Designing a minibinder against a microsporidian glutaredoxin domain-containing protein

The target is a glutaredoxin domain-containing protein from Microsporidia.

Target sequence: MEVLDHNDAFEELKEYDVVVGYESESNELCNMLRNAGVDYVEVNLGESERLKAEFMKHFNVSKLPVLIIKGSPVSGDPSDKIREYAEEREGDILRRIQSTVDPKRVTLFIKGSPENPKCGFTKTLMDILYSAGVTKDQIVYFDILSDEDVRRKLKEINSWPTFPQVYIGGRFIGGLDVVRKMSEKGELRREIQEII

Starting binder sequence: EEEEEEEQEEEMDEDEMRELREQELALEEELAELQKKYEYLEERATNEEQFEKADIVLAEIIMLQVKLNRIRRKRERLEEDIR

Everything said here about structure and binding comes from computed predictions, not from measurements.

Round 1 changes binder glutamate 16 to threonine, in the first helix. Predicted affinity stays about the same. Glu16 forms a salt bridge with target Arg151, whereas the short, neutral threonine finds no steady partner. Binder Asp13 also pairs with that arginine, which may make the bridge dispensable. The starting sequence remains the working design.

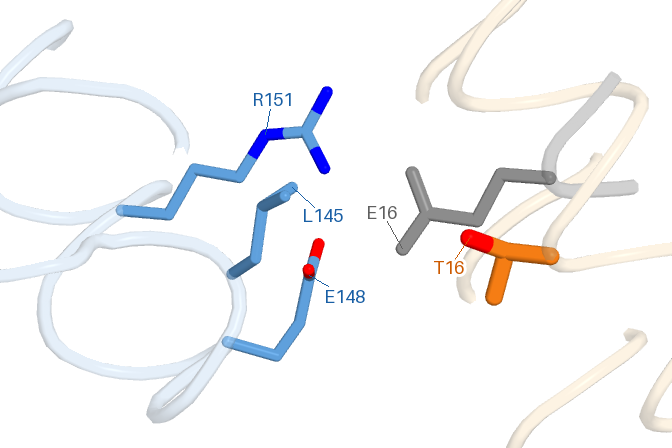
Glutamate 16 (gray) to threonine (orange), with target Leu145, Glu148 and Arg151 in blue. These views use one predicted model apiece and draw its polar contacts as dashes; the text counts only contacts that most of the models share.

Round 2 changes glutamate 5 to leucine, also in the binder's first helix. Relative to the working design, predicted binding is similar. Leucine still rests against target Phe121 and removes a negative charge near target Asp177, but gives up a hydrogen bond to the backbone of target Leu176. Relief and loss may cancel, and the change is not kept.

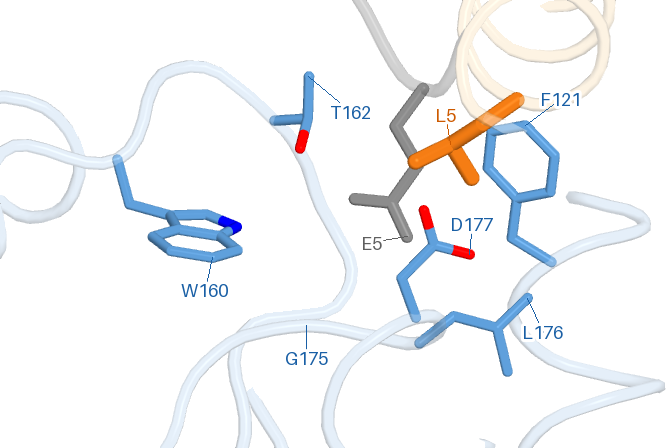
Glutamate 5 to leucine, with target Phe121, Leu176 and Asp177.

Round 3 changes glutamate 5 to glutamine and, in the second helix, alanine 59 to leucine. This variant is predicted to bind more strongly. Gln5 avoids the repulsion from target Asp177 and hydrogen bonds to target Thr162. Where Ala59 only grazes target Ala9 and Leu51, the larger leucine packs against both and reaches target His6 and Phe10. Either change could explain the gain, and both enter the working design.

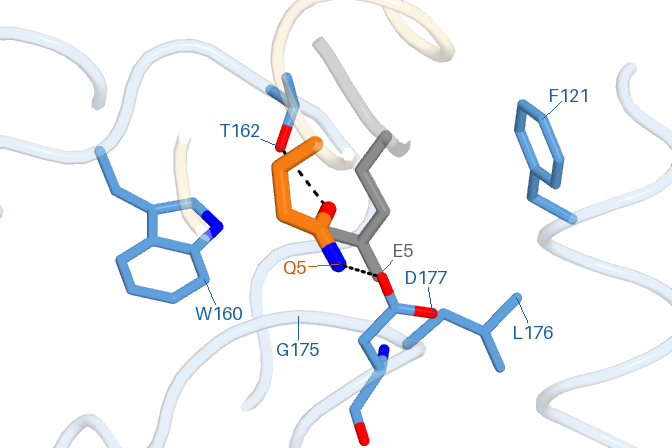
Glutamate 5 to glutamine, with target Phe121, Thr162 and Asp177.

Round 4 changes glutamate 1 to aspartate, glutamine 8 to asparagine and aspartate 13 to glutamine. The computed effect on binding is neutral. At the binder's tip, Asp1 loses the salt bridge to target Lys181. In the first helix, the shorter Asn8 leaves target Phe121, and uncharged Gln13 gives up the bridge to target Arg151. These contacts seem to contribute little, and the changes are set aside.

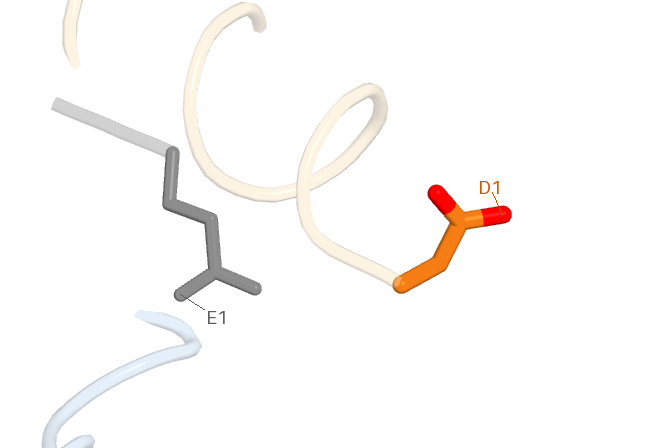
Glutamate 1 to aspartate, with the old binder laid onto the new pose and no target residue near enough to draw.

Round 5 changes aspartate 55 to phenylalanine, isoleucine 56 to leucine and methionine 63 to valine, all in the second helix. With these changes, modelled binding is better. Position 55 trades a hydrogen bond to target Ser48 and a salt bridge to target Arg50 for ring packing against target Arg50, Leu51 and Glu54. Position 56 hardly meets the target before or after, and Val63 retains target Ala9 while losing Glu12 and Leu13 in this model. Burying the ring is a plausible cause, though it is not tested alone. All three changes carry forward.

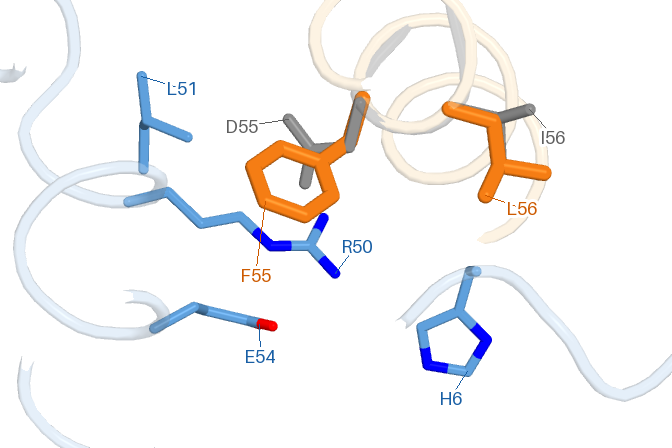
Aspartate 55 to phenylalanine and isoleucine 56 to leucine, the old binder laid onto the new pose, with target His6, Arg50, Leu51 and Glu54.

Round 6 changes leucine 59 to glutamine. The prediction is an impairment. Leucine lies against target His6, Ala9 and Phe10, while glutamine holds only Ala9. The side chains are similar in size, so the likely problem is a polar amide on a largely nonpolar patch. Leu59 stays.

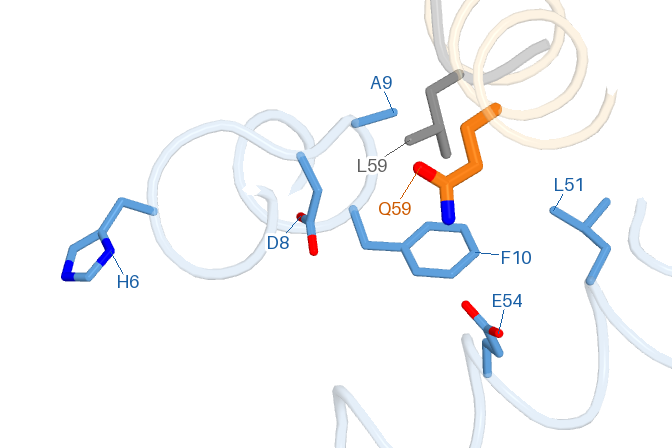
Leucine 59 to glutamine, with target His6, Ala9 and Phe10.

Round 7 changes asparagine 69 to glutamine, further along the second helix. Predicted affinity goes up. Asparagine makes no lasting contact, but glutamine lies along a target strand at Val41 and Glu42 and hydrogen bonds to the Glu42 backbone. The extra methylene apparently brings the same amide within reach. Gln69 joins the working design.

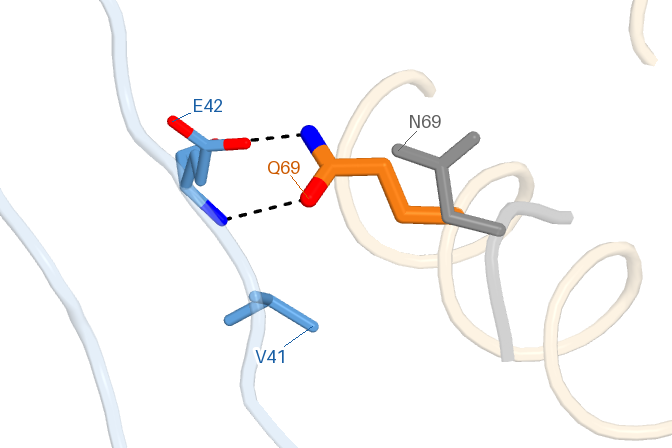
Asparagine 69 to glutamine, with target Val41 and Glu42.

Round 8 changes glutamine 8 to leucine, valine 66 to asparagine and lysine 67 to tyrosine. Relative to the working design, the variant is predicted to bind far worse. Leu8 still meets target Phe121, and Tyr67 loses only a faint contact with target Tyr16. Val66 sits among target Leu13, Tyr16 and Val41, and asparagine keeps only Val41, although it adds a hydrogen bond to the backbone of target Glu42. Lost hydrophobic packing is the natural suspect, but the changes come together, and binder Gln5, Glu9 and Leu59 also lose contacts. None of the changes is kept.

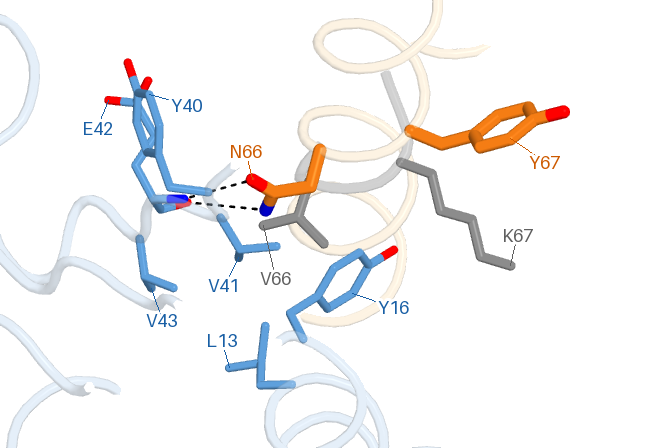
Valine 66 to asparagine and lysine 67 to tyrosine, with target Leu13, Tyr16, Val41 and Glu42.

Round 9 changes glutamate 6 to isoleucine and glutamate 60 to methionine, one in each helix. The variant is expected to bind about as strongly. Position 6 goes from brushing target Phe121 to brushing target Thr162. Met60 reaches target Met1, where glutamate has no steady contact, but a chain end may be too mobile to offer much. The working design stands.

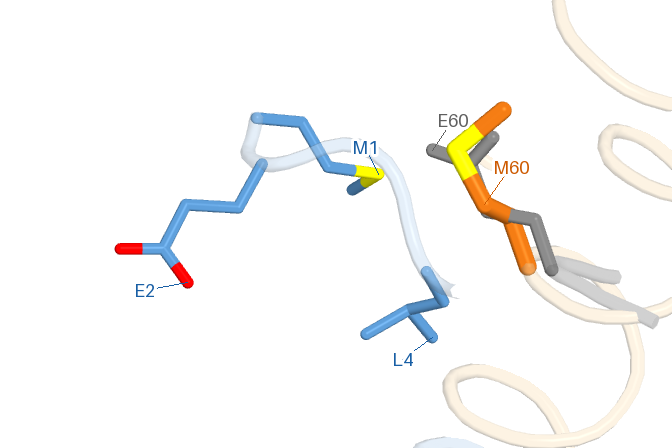
Glutamate 60 to methionine, with target Met1, Glu2 and Leu4.

Round 10 changes lysine 67 to arginine. The predicted effect is neutral. Lysine only skims target Tyr16, while arginine forms a salt bridge with target Glu12. The cost of stripping water from both charges may offset their attraction. Lys67 stays.

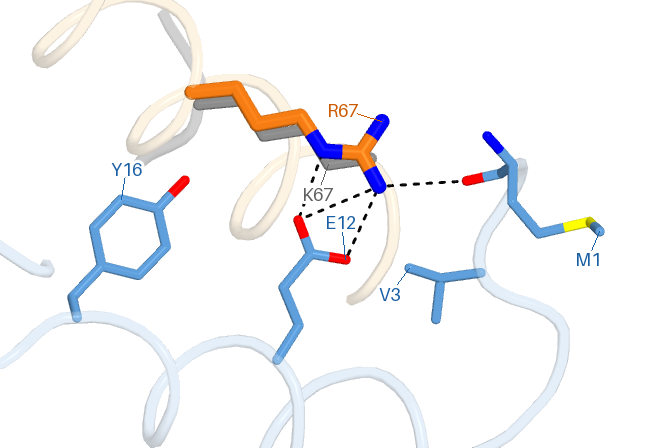
Lysine 67 to arginine, with target Glu12 and Tyr16.

Round 11 changes glutamate 9 to aspartate, in the first helix. Under this change, modelled binding is essentially unaffected. The shorter acid gives up a salt bridge to target Lys111 and contact with target Thr162, settling against target Phe121 instead. Binder Gln5 also loses its hydrogen bond to Thr162. The contacts do not explain why this costs so little. Glu9 is retained.

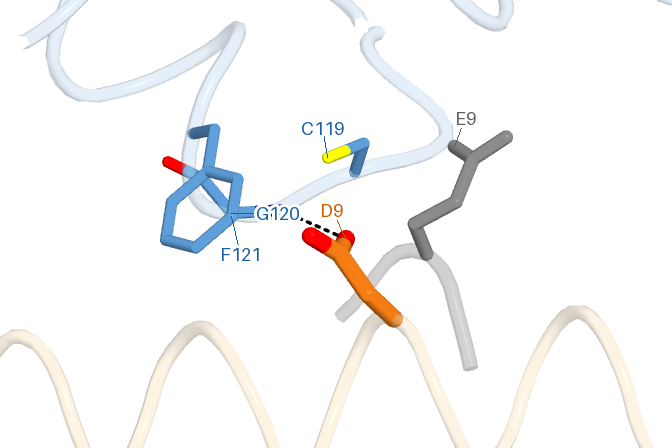
Glutamate 9 to aspartate, the old binder laid onto the new pose, with target Cys119, Gly120 and Phe121.

Round 12 changes glutamate 2 to valine, at the start of the first helix. The prediction is a wash. A backbone hydrogen bond with target Asp177 gives way to nonpolar contact with target Trp160 and Pro161. This looks like an even trade, and it is not adopted.

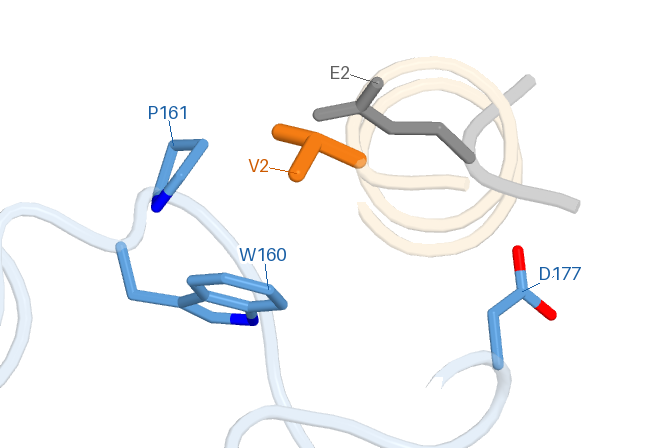
Glutamate 2 to valine, with target Trp160, Pro161 and Asp177.

Round 13 changes glutamine 8 to aspartate and glutamate 52 to aspartate. Predicted affinity holds roughly level. Glutamine rests on target Phe121, whereas Asp8 only grazes it and neighboring Cys119 and Gly120. In the second helix, Asp52 preserves the salt bridge to target Arg50, suggesting that either acid can serve. Neither change is kept.

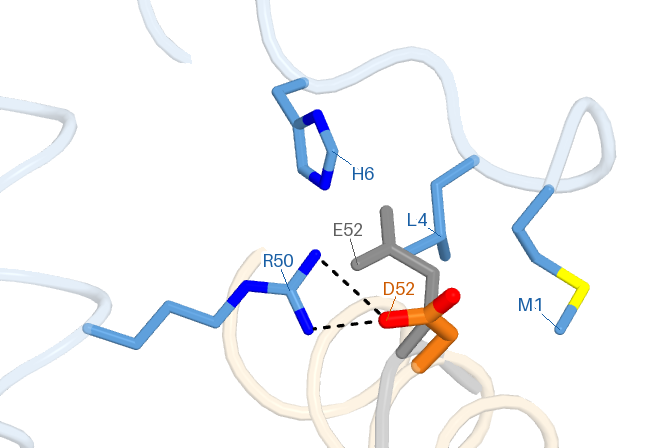
Glutamate 52 to aspartate, with target Leu4, His6 and Arg50.

Round 14 changes glutamine 5 to glutamate and glutamate 9 to aspartate. Relative to the working design, computed binding is about equal. Glu5 exchanges hydrogen bonds to target Thr162 and the Phe163 backbone for one to the backbone of target Asp177, close to that residue's like charge. Asp9 this time keeps the bridge to target Lys111. Tolerance of glutamate here hints that Leu59 supplies much of the gain in round 3. The working design keeps Gln5 and Glu9.

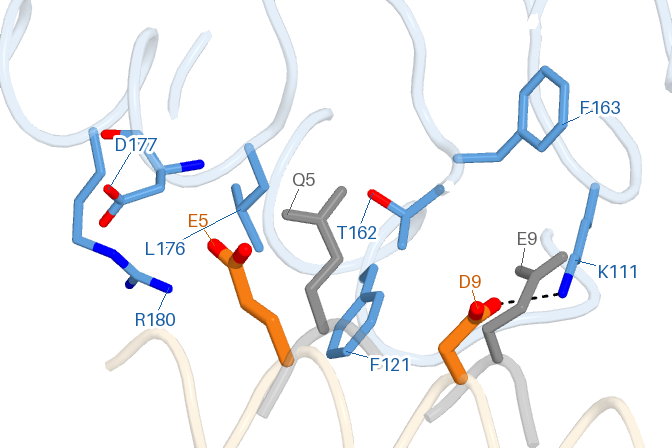
Glutamine 5 to glutamate and glutamate 9 to aspartate, with target Lys111, Phe121, Thr162 and Asp177.

Round 15 changes glutamate 2 to methionine, glutamine 65 to lysine and arginine 70 to tryptophan. The variant is predicted to bind about as well. Met2 swaps the backbone hydrogen bond with target Asp177 for contact with target Trp160 and Pro161. In the second helix, previously unpaired position 65 gains a salt bridge to target Glu47, and Trp70 keeps target Tyr16 while adding Asp39 and Val41. Why the added contacts bring no benefit is unclear, and the changes are dropped.

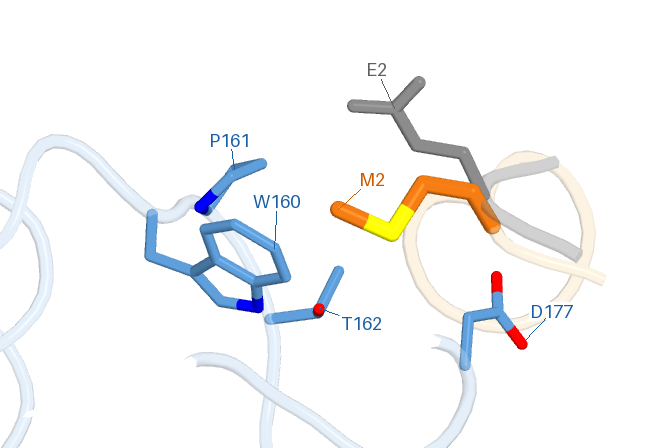
Glutamate 2 to methionine, with target Trp160, Pro161 and Asp177.

Round 16 changes glutamine 8 to aspartate and isoleucine 62 to threonine. The modelled result is a draw. Asp8 here stays against target Phe121. In the second helix, the smaller, more polar Thr62 nearly loses isoleucine's contacts with target Val43 and Leu51, so this packing appears less critical than that at position 59. Neither change is adopted.

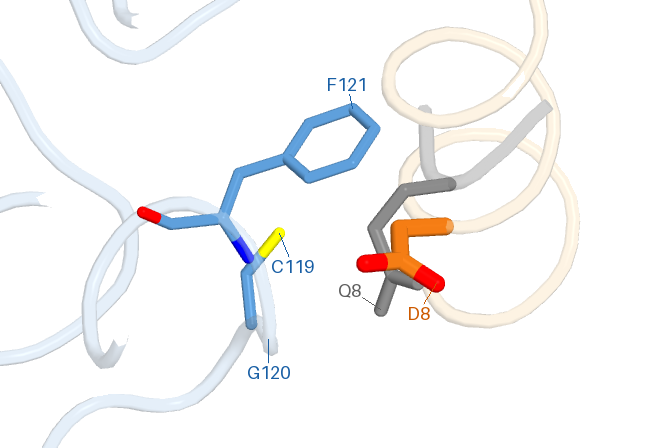
Glutamine 8 to aspartate, with target Cys119, Gly120 and Phe121.

The best design overall is the working design from round 7, carrying Gln5, Phe55, Leu56, Leu59, Val63 and Gln69. It is predicted to bind far better than the start, and its interface is modelled with confidence.

Final binder sequence: EEEEQEEQEEEMDEDEMRELREQELALEEELAELQKKYEYLEERATNEEQFEKAFLVLLEIIVLQVKLQRIRRKRERLEEDIR

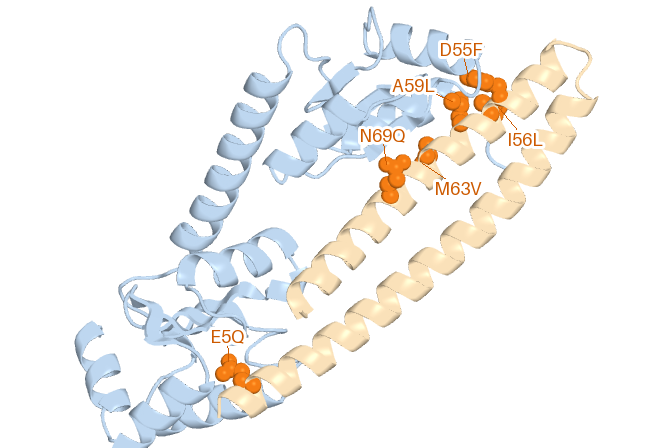
The whole final complex, with the target pale blue, the binder pale orange and side chains that differ from the start as orange spheres.

The predictions favor a binder whose second helix presents a nonpolar face to the target. The clearest case is leucine at position 59, against target His6, Ala9 and Phe10. Phenylalanine at 55, over target Arg50, Leu51 and Glu54, and valine at 66, among target Leu13, Tyr16 and Val41, also appear favored, though their evidence comes from combined changes. Beside this face, position 69 does better with glutamine, whose amide reaches the backbone of target Glu42.

The first helix lies against target Phe121 and Thr162 and offers acids to target Lys111 and Arg151, but it tolerates many substitutions. The predictions argue against a polar amide at binder position 59, probably also at 66, and against shortening Gln69. They give little reason to pursue extra salt bridges from positions 65 and 67, or extra nonpolar contacts from positions 2, 60 and 70.